The surface that this 91-residue minibinder covers on its target, a bacterial DUF1257 domain-containing protein, consists of the edge of a β-strand, a helix beside it and a patch from nearer the amino terminus. The strand offers backbone hydrogen bonds and basic side chains, while the helix mixes nonpolar and polar groups. All structures and outcomes described here are computed, not measured.

Target sequence: MAAIAATGSTNFEDGVQEVMSKYMSFESQSFANGELLLEALSELGFATVVQGKDLPLDGWDKRAGRTADIIIRRRDVKAHNLLADVGFQRTSSGYIAVIDDMDLDHRLGRDFVVRLQNQYHEAAARKMAKKLGGTLVKERIGKTVKIRVRF

Starting binder sequence: MKEKIVFIVYNEKGELLAIENNFEKLVSLLPEDRKKGLEEIKEFIEEFLGDSDSPIVIVIAPVNGRLEVDFYYNEDGDLEEIIKVAKELAQ

Computed backbone of the complex, before any changes:
Amino acid sequence: MAAIAATGSTNFEDGVQEVMSKYMSFESQSFANGELLLEALSELGFATVVQGKDLPLDGWDKRAGRTADIIIRRRDVKAHNLLADVGFQRTSSGYIAVIDDMDLDHRLGRDFVVRLQNQYHEAAARKMAKKLGGTLVKERIGKTVKIRVRF
Amino acid sequence: MKEKIVFIVYNEKGELLAIENNFEKLVSLLPEDRKKGLEEIKEFIEEFLGDSDSPIVIVIAPVNGRLEVDFYYNEDGDLEEIIKVAKELAQ
């Protein structure tokens, strides 16, 4: 006669963190120009955005009233399986990213804001090259990126 | 502006003319024919880069009769390392 031993395990580890996801704000890493921000987003594959003023973000923490002025709706980028919209909120110093912390960790990558900043800097250099009649060459040296504009 | 944007300027002989995060001091040290171009570049950068906390080094040098402007940045935002790399490559 077989003895039945049932031992349940509790799953309060990473599962609890998923339930407790929240928006993070990246206030020290602002984007001064919205047109360049949109170009940088498009280079990372996020060409479909919604623009407005203080638009509501769709995320787990809806009661916090998080808003943004440039939004990547999660439904518009279904292949990324985002838990929440990705927002860029206008401030006096430019746009700041407002991103769900679990989307950063598990979908976009922890380096997403840095990758976006790099694309933003490239977009700025490209616009300078156009305005001044120059050409643009990009080069990476270790962790450092060099963008050359020749006039 | 906390000096997150650093300018490094060389002459056609490859000699260092200036390293400054104070644009007005930089302009005062340079020949008149360089000042207007530098001011336009700085105004463009401030308009589009603003007071970003991401350090950027901008190297300006005439090379082979053309003006080269190099933007250097890295993911760590380590300004001292960026300056070091920029100076090594500008030589």

The binder's fourth strand pairs with the target strand from Val145 to Phe151, and its second helix lies against target Tyr120, Ala124, Lys127 and Met128. Each variant adds one mutation to the working design, meaning the best design so far, which at first is the starting sequence.

The first variant has arginine in place of Ile56, a residue of the binder's third strand that rests on target His121. Benchmarked against the working design, it ranks about equally for predicted binding. The arginine still lies against His121 and forms hydrogen bonds to it, to target Asn118 and to the backbone of target Gln117. These bonds may only repay the cost of desolvating and ordering a long, charged side chain. Isoleucine stays.

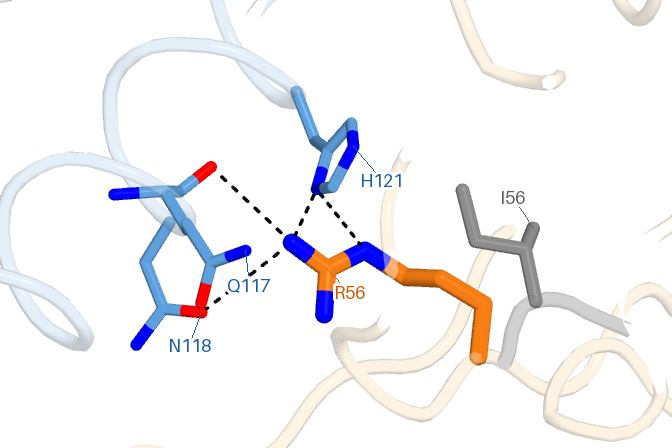
Arginine in place of Ile56 beside target Gln117, Asn118 and His121, with the old side chain gray, the new one orange and target residues blue. Each close-up shows one of several predicted models, with close polar atoms joined by dashes; the discussion ignores those that don't recur across predictions.

Next comes serine in place of Asn74, which ends the binder's fourth strand and touches target Lys143 and Thr144. The calculations indicate that the mutation is neutral toward complex formation, and it is not kept. Serine reaches Thr144 alone, so the contact with Lys143 seems to count for little in this setting.

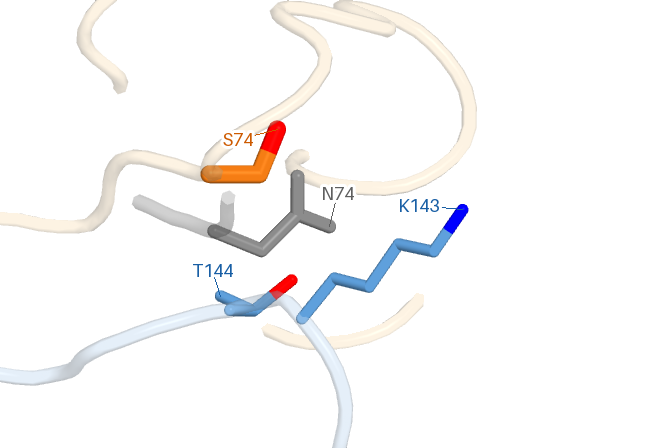
Serine in place of Asn74, with target Lys143 and Thr144.

Alanine in place of Tyr73 removes a fourth-strand ring that lies against target Asn118, His121, Val145 and Ile147. Against the target, this variant is predicted to perform on par with the working design, which is unchanged. Only the backbone hydrogen bond to Val145 survives. Either the ring adds little, or tyrosine carries a cost that cancels the value of its packing.

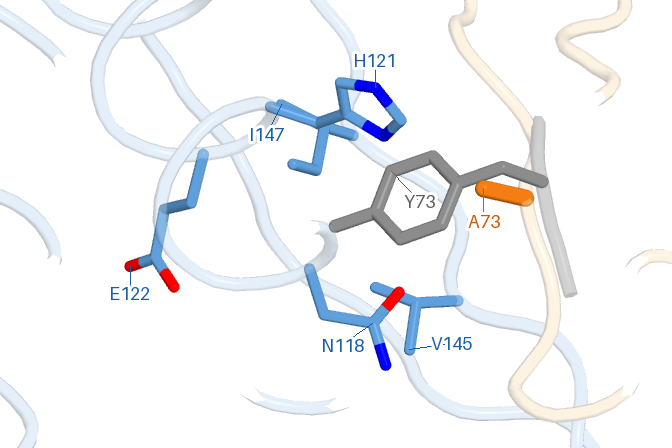
Alanine in place of Tyr73, with target Asn118, His121, Glu122, Val145 and Ile147.

In the same strand, methionine in place of Val69 lengthens a residue that touches target Phe151 and pairs through its backbone with target Val149. As far as modelled binding goes, the mutation is neutral, and valine remains. Methionine preserves those contacts and extends to target Met128, but binder Phe71 loses its own contact with Met128. One piece of nonpolar packing appears to be traded for another.

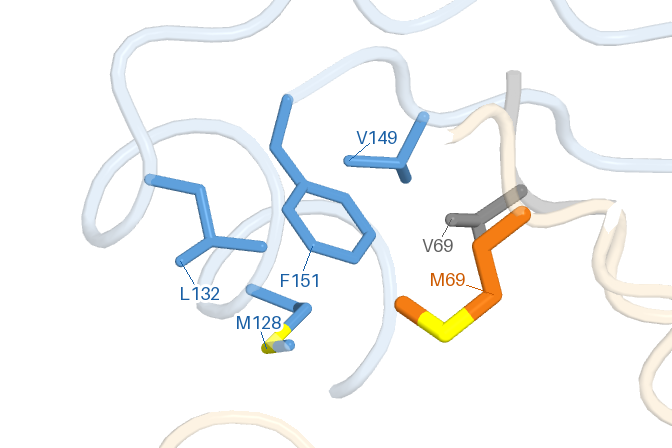
Methionine in place of Val69, with target Met128, Leu132, Val149 and Phe151.

Aspartate in place of Asn74 puts a negative charge where the binder's amide meets target Lys143 and Thr144. The variant is expected to bind about as well as the working design and is set aside. Aspartate touches both residues and adds a hydrogen bond to Thr144. Meanwhile binder Glu75 comes close to target Asp111, and repulsion between them may offset the gain.

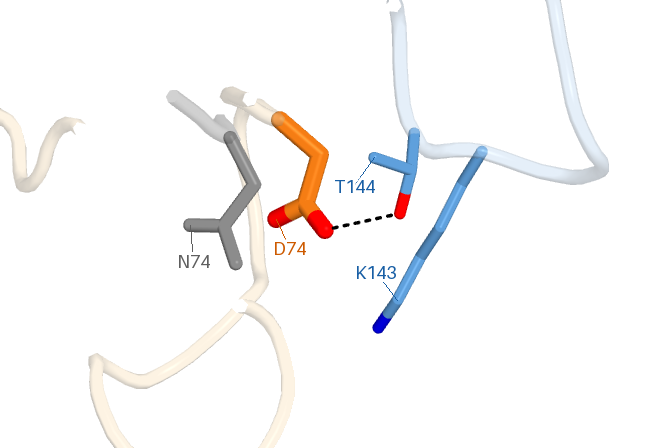
Aspartate in place of Asn74, with target Lys143 and Thr144.

With serine in place of Ile56, a small polar group replaces the binder's branched hydrocarbon against target His121. This variant ranks level with the working design for computed binding and is not adopted. Serine makes no lasting contact with the target, which suggests that isoleucine gains little from the way it meets the histidine.

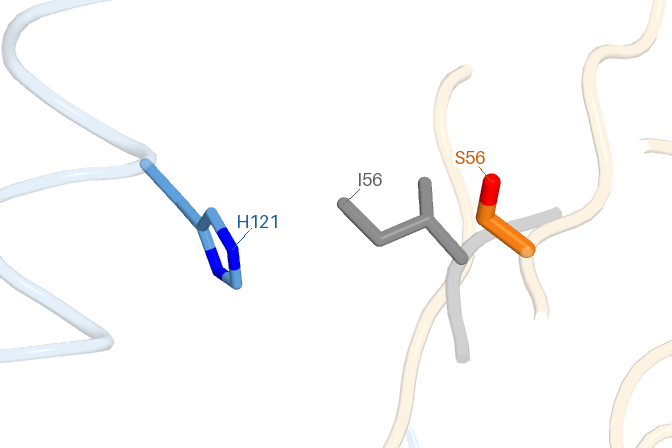
Serine in place of Ile56, with target His121.

Phenylalanine in place of Tyr73 takes the hydroxyl off the binder ring that sits among target Asn118, His121, Val145 and Ile147. The calculations indicate that this favors complex formation, and the variant becomes the working design. Phenylalanine touches the same residues and keeps the backbone bond to Val145. A plausible reading is that the hydroxyl is costly to shield from water here. That would also account for alanine matching tyrosine, since alanine sheds the penalty and the packing together, whereas phenylalanine sheds only the penalty.

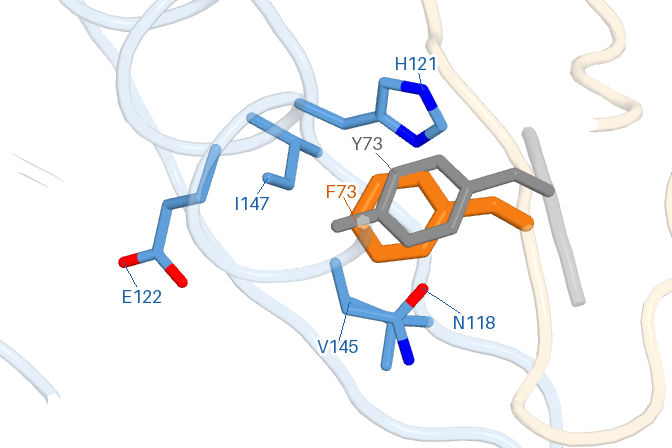
Phenylalanine in place of Tyr73, with target Asn118, His121, Glu122, Val145 and Ile147.

On the binder's second helix, leucine in place of Phe44 replaces a ring that covers target Ala124, Lys127 and Met128. In the models this variant performs on par with the working design, so phenylalanine is retained. Leucine meets target Met128, Lys131 and Leu132, while binder Ile45, Phe48 and Leu49 all come into contact with Met128. This redistributed packing probably makes up for the missing ring.

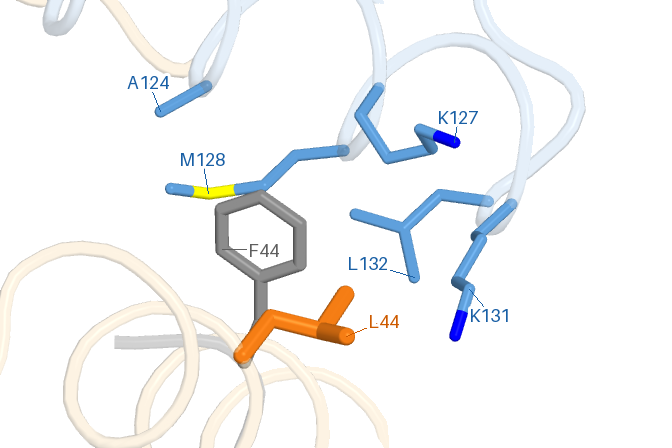
Leucine in place of Phe44, with target Ala124, Lys127, Met128, Lys131 and Leu132.

One helical turn along, the next variant has asparagine in place of Phe48. The binder's phenylalanine leans on target Asn33, Leu36 and Lys127, with a backbone hydrogen bond to target Tyr120. For predicted binding, the mutation is strongly beneficial, and it is carried forward with Phe73.

Asparagine forms hydrogen bonds to Asn33 and Lys127 while still touching Leu36 and keeping the bond to Tyr120. Binder Leu49 settles against Tyr120, and in the following loop binder Ser52 and Asp53 bond to the backbones of target Ser30 and Ser28, respectively. The salt bridge from binder Asp70 to target Lys146 is lost, as is the contact of binder Val85 with target Ile141. The likely explanation is that a compact amide satisfies polar groups that a phenyl ring could only cover, and also lets the loop approach.

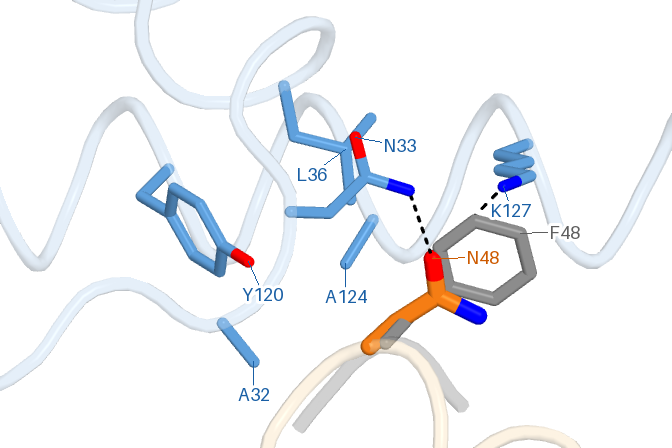
Asparagine in place of Phe48, with target Ala32, Asn33, Leu36, Tyr120, Ala124 and Lys127.

Valine in place of Phe44 puts a short, β-branched side chain where the binder's ring spans target Ala124, Lys127 and Met128. The variant is predicted to bind far less avidly than the working design and is dropped. Valine reaches only Met128. Binder Ser52 loses its bond to target Ser30, and the salt bridge to target Lys131 passes from binder Glu47 to Glu43. New contacts of binder Ile41 with target Met128 and binder Ser54 with target Gln117 evidently do not compensate. Valine is shorter than leucine and less suited to a helix, which may explain their different results, although leucine was tested before Asn48 was present.

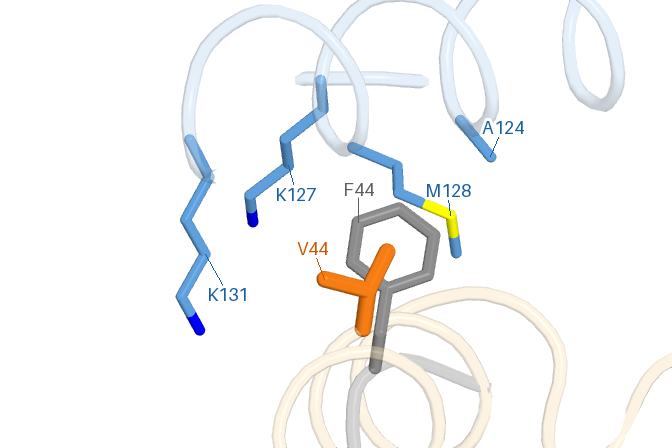
Valine in place of Phe44, with target Ala124, Lys127, Met128 and Lys131.

Serine in place of Asn74 is now tried in the binder carrying Asn48 and Phe73. Here Asn74 touches target Lys143 and Thr144 and also makes a backbone hydrogen bond to target Asn118. Benchmarked against the working design, the variant ranks far lower for predicted binding, and asparagine stays. Serine keeps only the Thr144 contact, and the bond between binder Ser52 and target Ser30 disappears. The same mutation was neutral earlier, when neither hydrogen bond was there to lose, so its effect seems to depend on how the rest of the interface is seated.

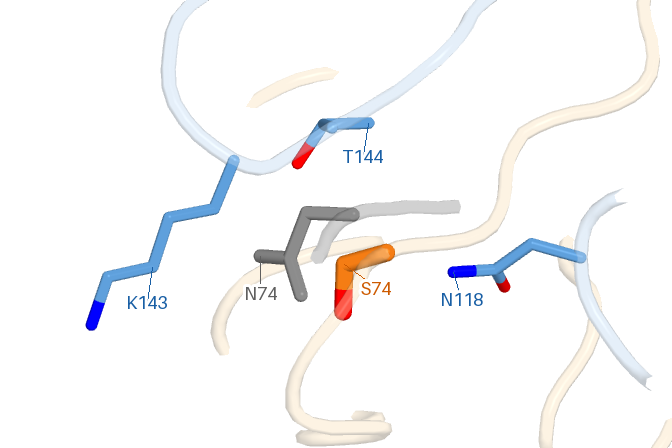
Serine in place of Asn74, with target Asn118, Lys143 and Thr144.

Leucine in place of Ile56 moves the branch point of the binder side chain that rests on target His121. According to the calculations, this favors complex formation, and the mutation joins the working design. Leucine touches the same histidine, and binder Asp70 loses contact with target Lys146, so the contacts do not explain the gain. Leucine may simply fit the imidazole ring better than isoleucine, which was interchangeable with arginine or serine in the starting design.

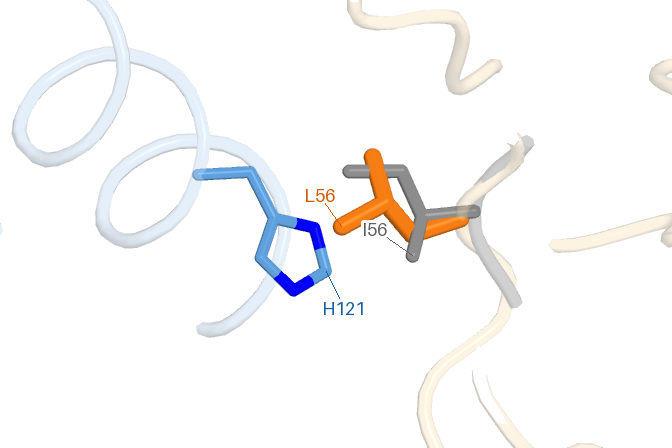
Leucine in place of Ile56, with target His121.

Tyrosine in place of Phe71 adds a hydroxyl in the middle of the binder's fourth strand, where the ring lies on target Ala125 and Met128 and the backbone pairs with target Ile147. The variant is predicted to perform far worse than the working design and is not kept. Tyrosine retains these contacts and adds target Val149, and some packing is gained elsewhere, but binder Asp53 loses hydrogen bonds to target Ser28 and Gln117. The hydroxyl finds no hydrogen-bond partner on the target, and burying it among nonpolar side chains probably costs more than the extra packing returns.

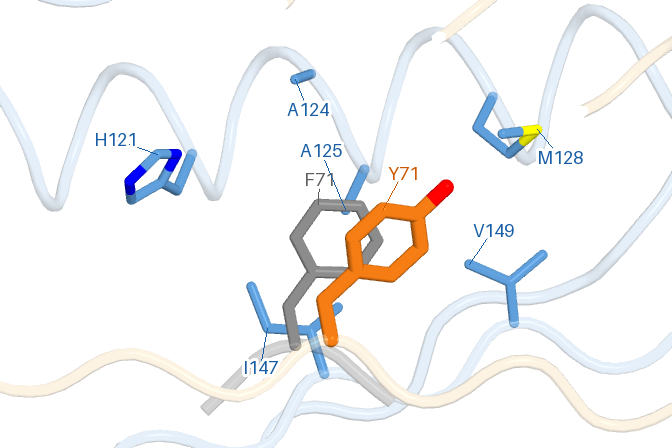
Tyrosine in place of Phe71, with target His121, Ala124, Ala125, Met128, Ile147 and Val149.

Serine in place of Pro55 alters a binder loop residue that only grazes target Gln117. As far as computed binding goes, the mutation is neutral, and proline remains. Serine has no persistent contact with the target. Binder Ser54 gives up its hydrogen bond to Gln117, while binder Arg66 gains one to the backbone of target Arg150, and these peripheral changes may balance.

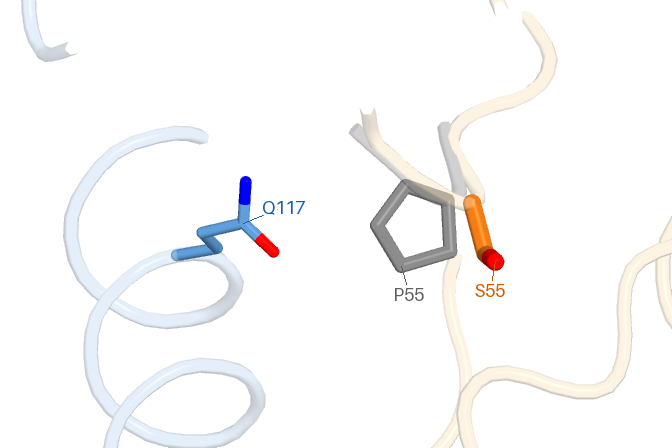
Serine in place of Pro55, with target Gln117.

Tryptophan in place of Asp70 replaces a carboxylate on the binder's fourth strand that forms a salt bridge with target Arg148. The variant is expected to bind about as well as the working design, which keeps its aspartate. The indole lies along target Lys146 and Arg148, and binder Tyr72 and Val85 gain contacts with target Thr144 and Ile141, respectively. This packing may compensate for the losses, which include the salt bridge and the backbone bond between binder Leu67 and target Phe151.

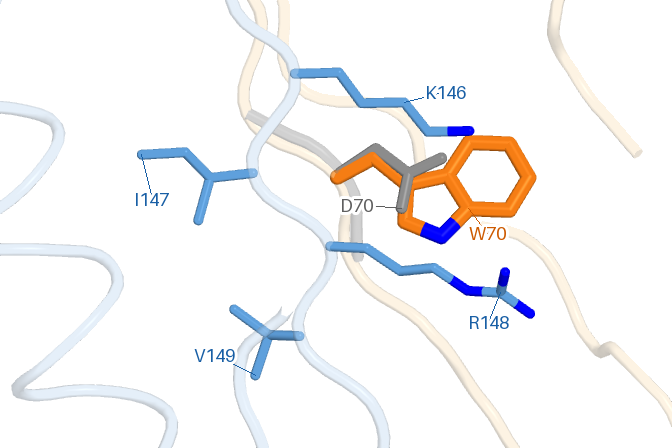
Tryptophan in place of Asp70, with target Lys146, Ile147, Arg148 and Val149.

The best design overall has asparagine in place of Phe48, leucine in place of Ile56 and phenylalanine in place of Tyr73. It ranks far above the start for predicted binding, and its interface is modelled with confidence.

Final binder sequence: MKEKIVFIVYNEKGELLAIENNFEKLVSLLPEDRKKGLEEIKEFIEENLGDSDSPLVIVIAPVNGRLEVDFYFNEDGDLEEIIKVAKELAQ

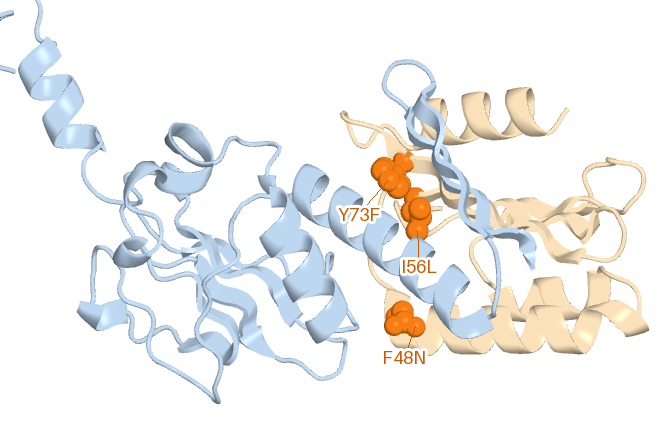
The whole final complex, with the target pale blue, the binder pale orange and the side chains that differ from the start as orange spheres.

Against this target, the predictions favor a binder that pairs with the exposed strand through the backbones of positions 67, 69, 71 and 73 and turns nonpolar side chains toward the adjacent helix. Phenylalanine is preferred to tyrosine at binder positions 71 and 73, and leucine at 56 suits target His121. Binder position 44 appears to need a sizeable hydrophobic residue over target Met128. Position 48, the site of the largest gain, favors a small amide that can hydrogen-bond to target Asn33 and Lys127. With Asn48 and Phe73 present, binder Asn74 is best retained, while positions 55, 69 and 70 tolerate the replacements tried. The features to avoid, by these predictions, are a phenyl ring at 48, ring hydroxyls at 71 and 73, valine at 44 and, in the later designs, serine at 74.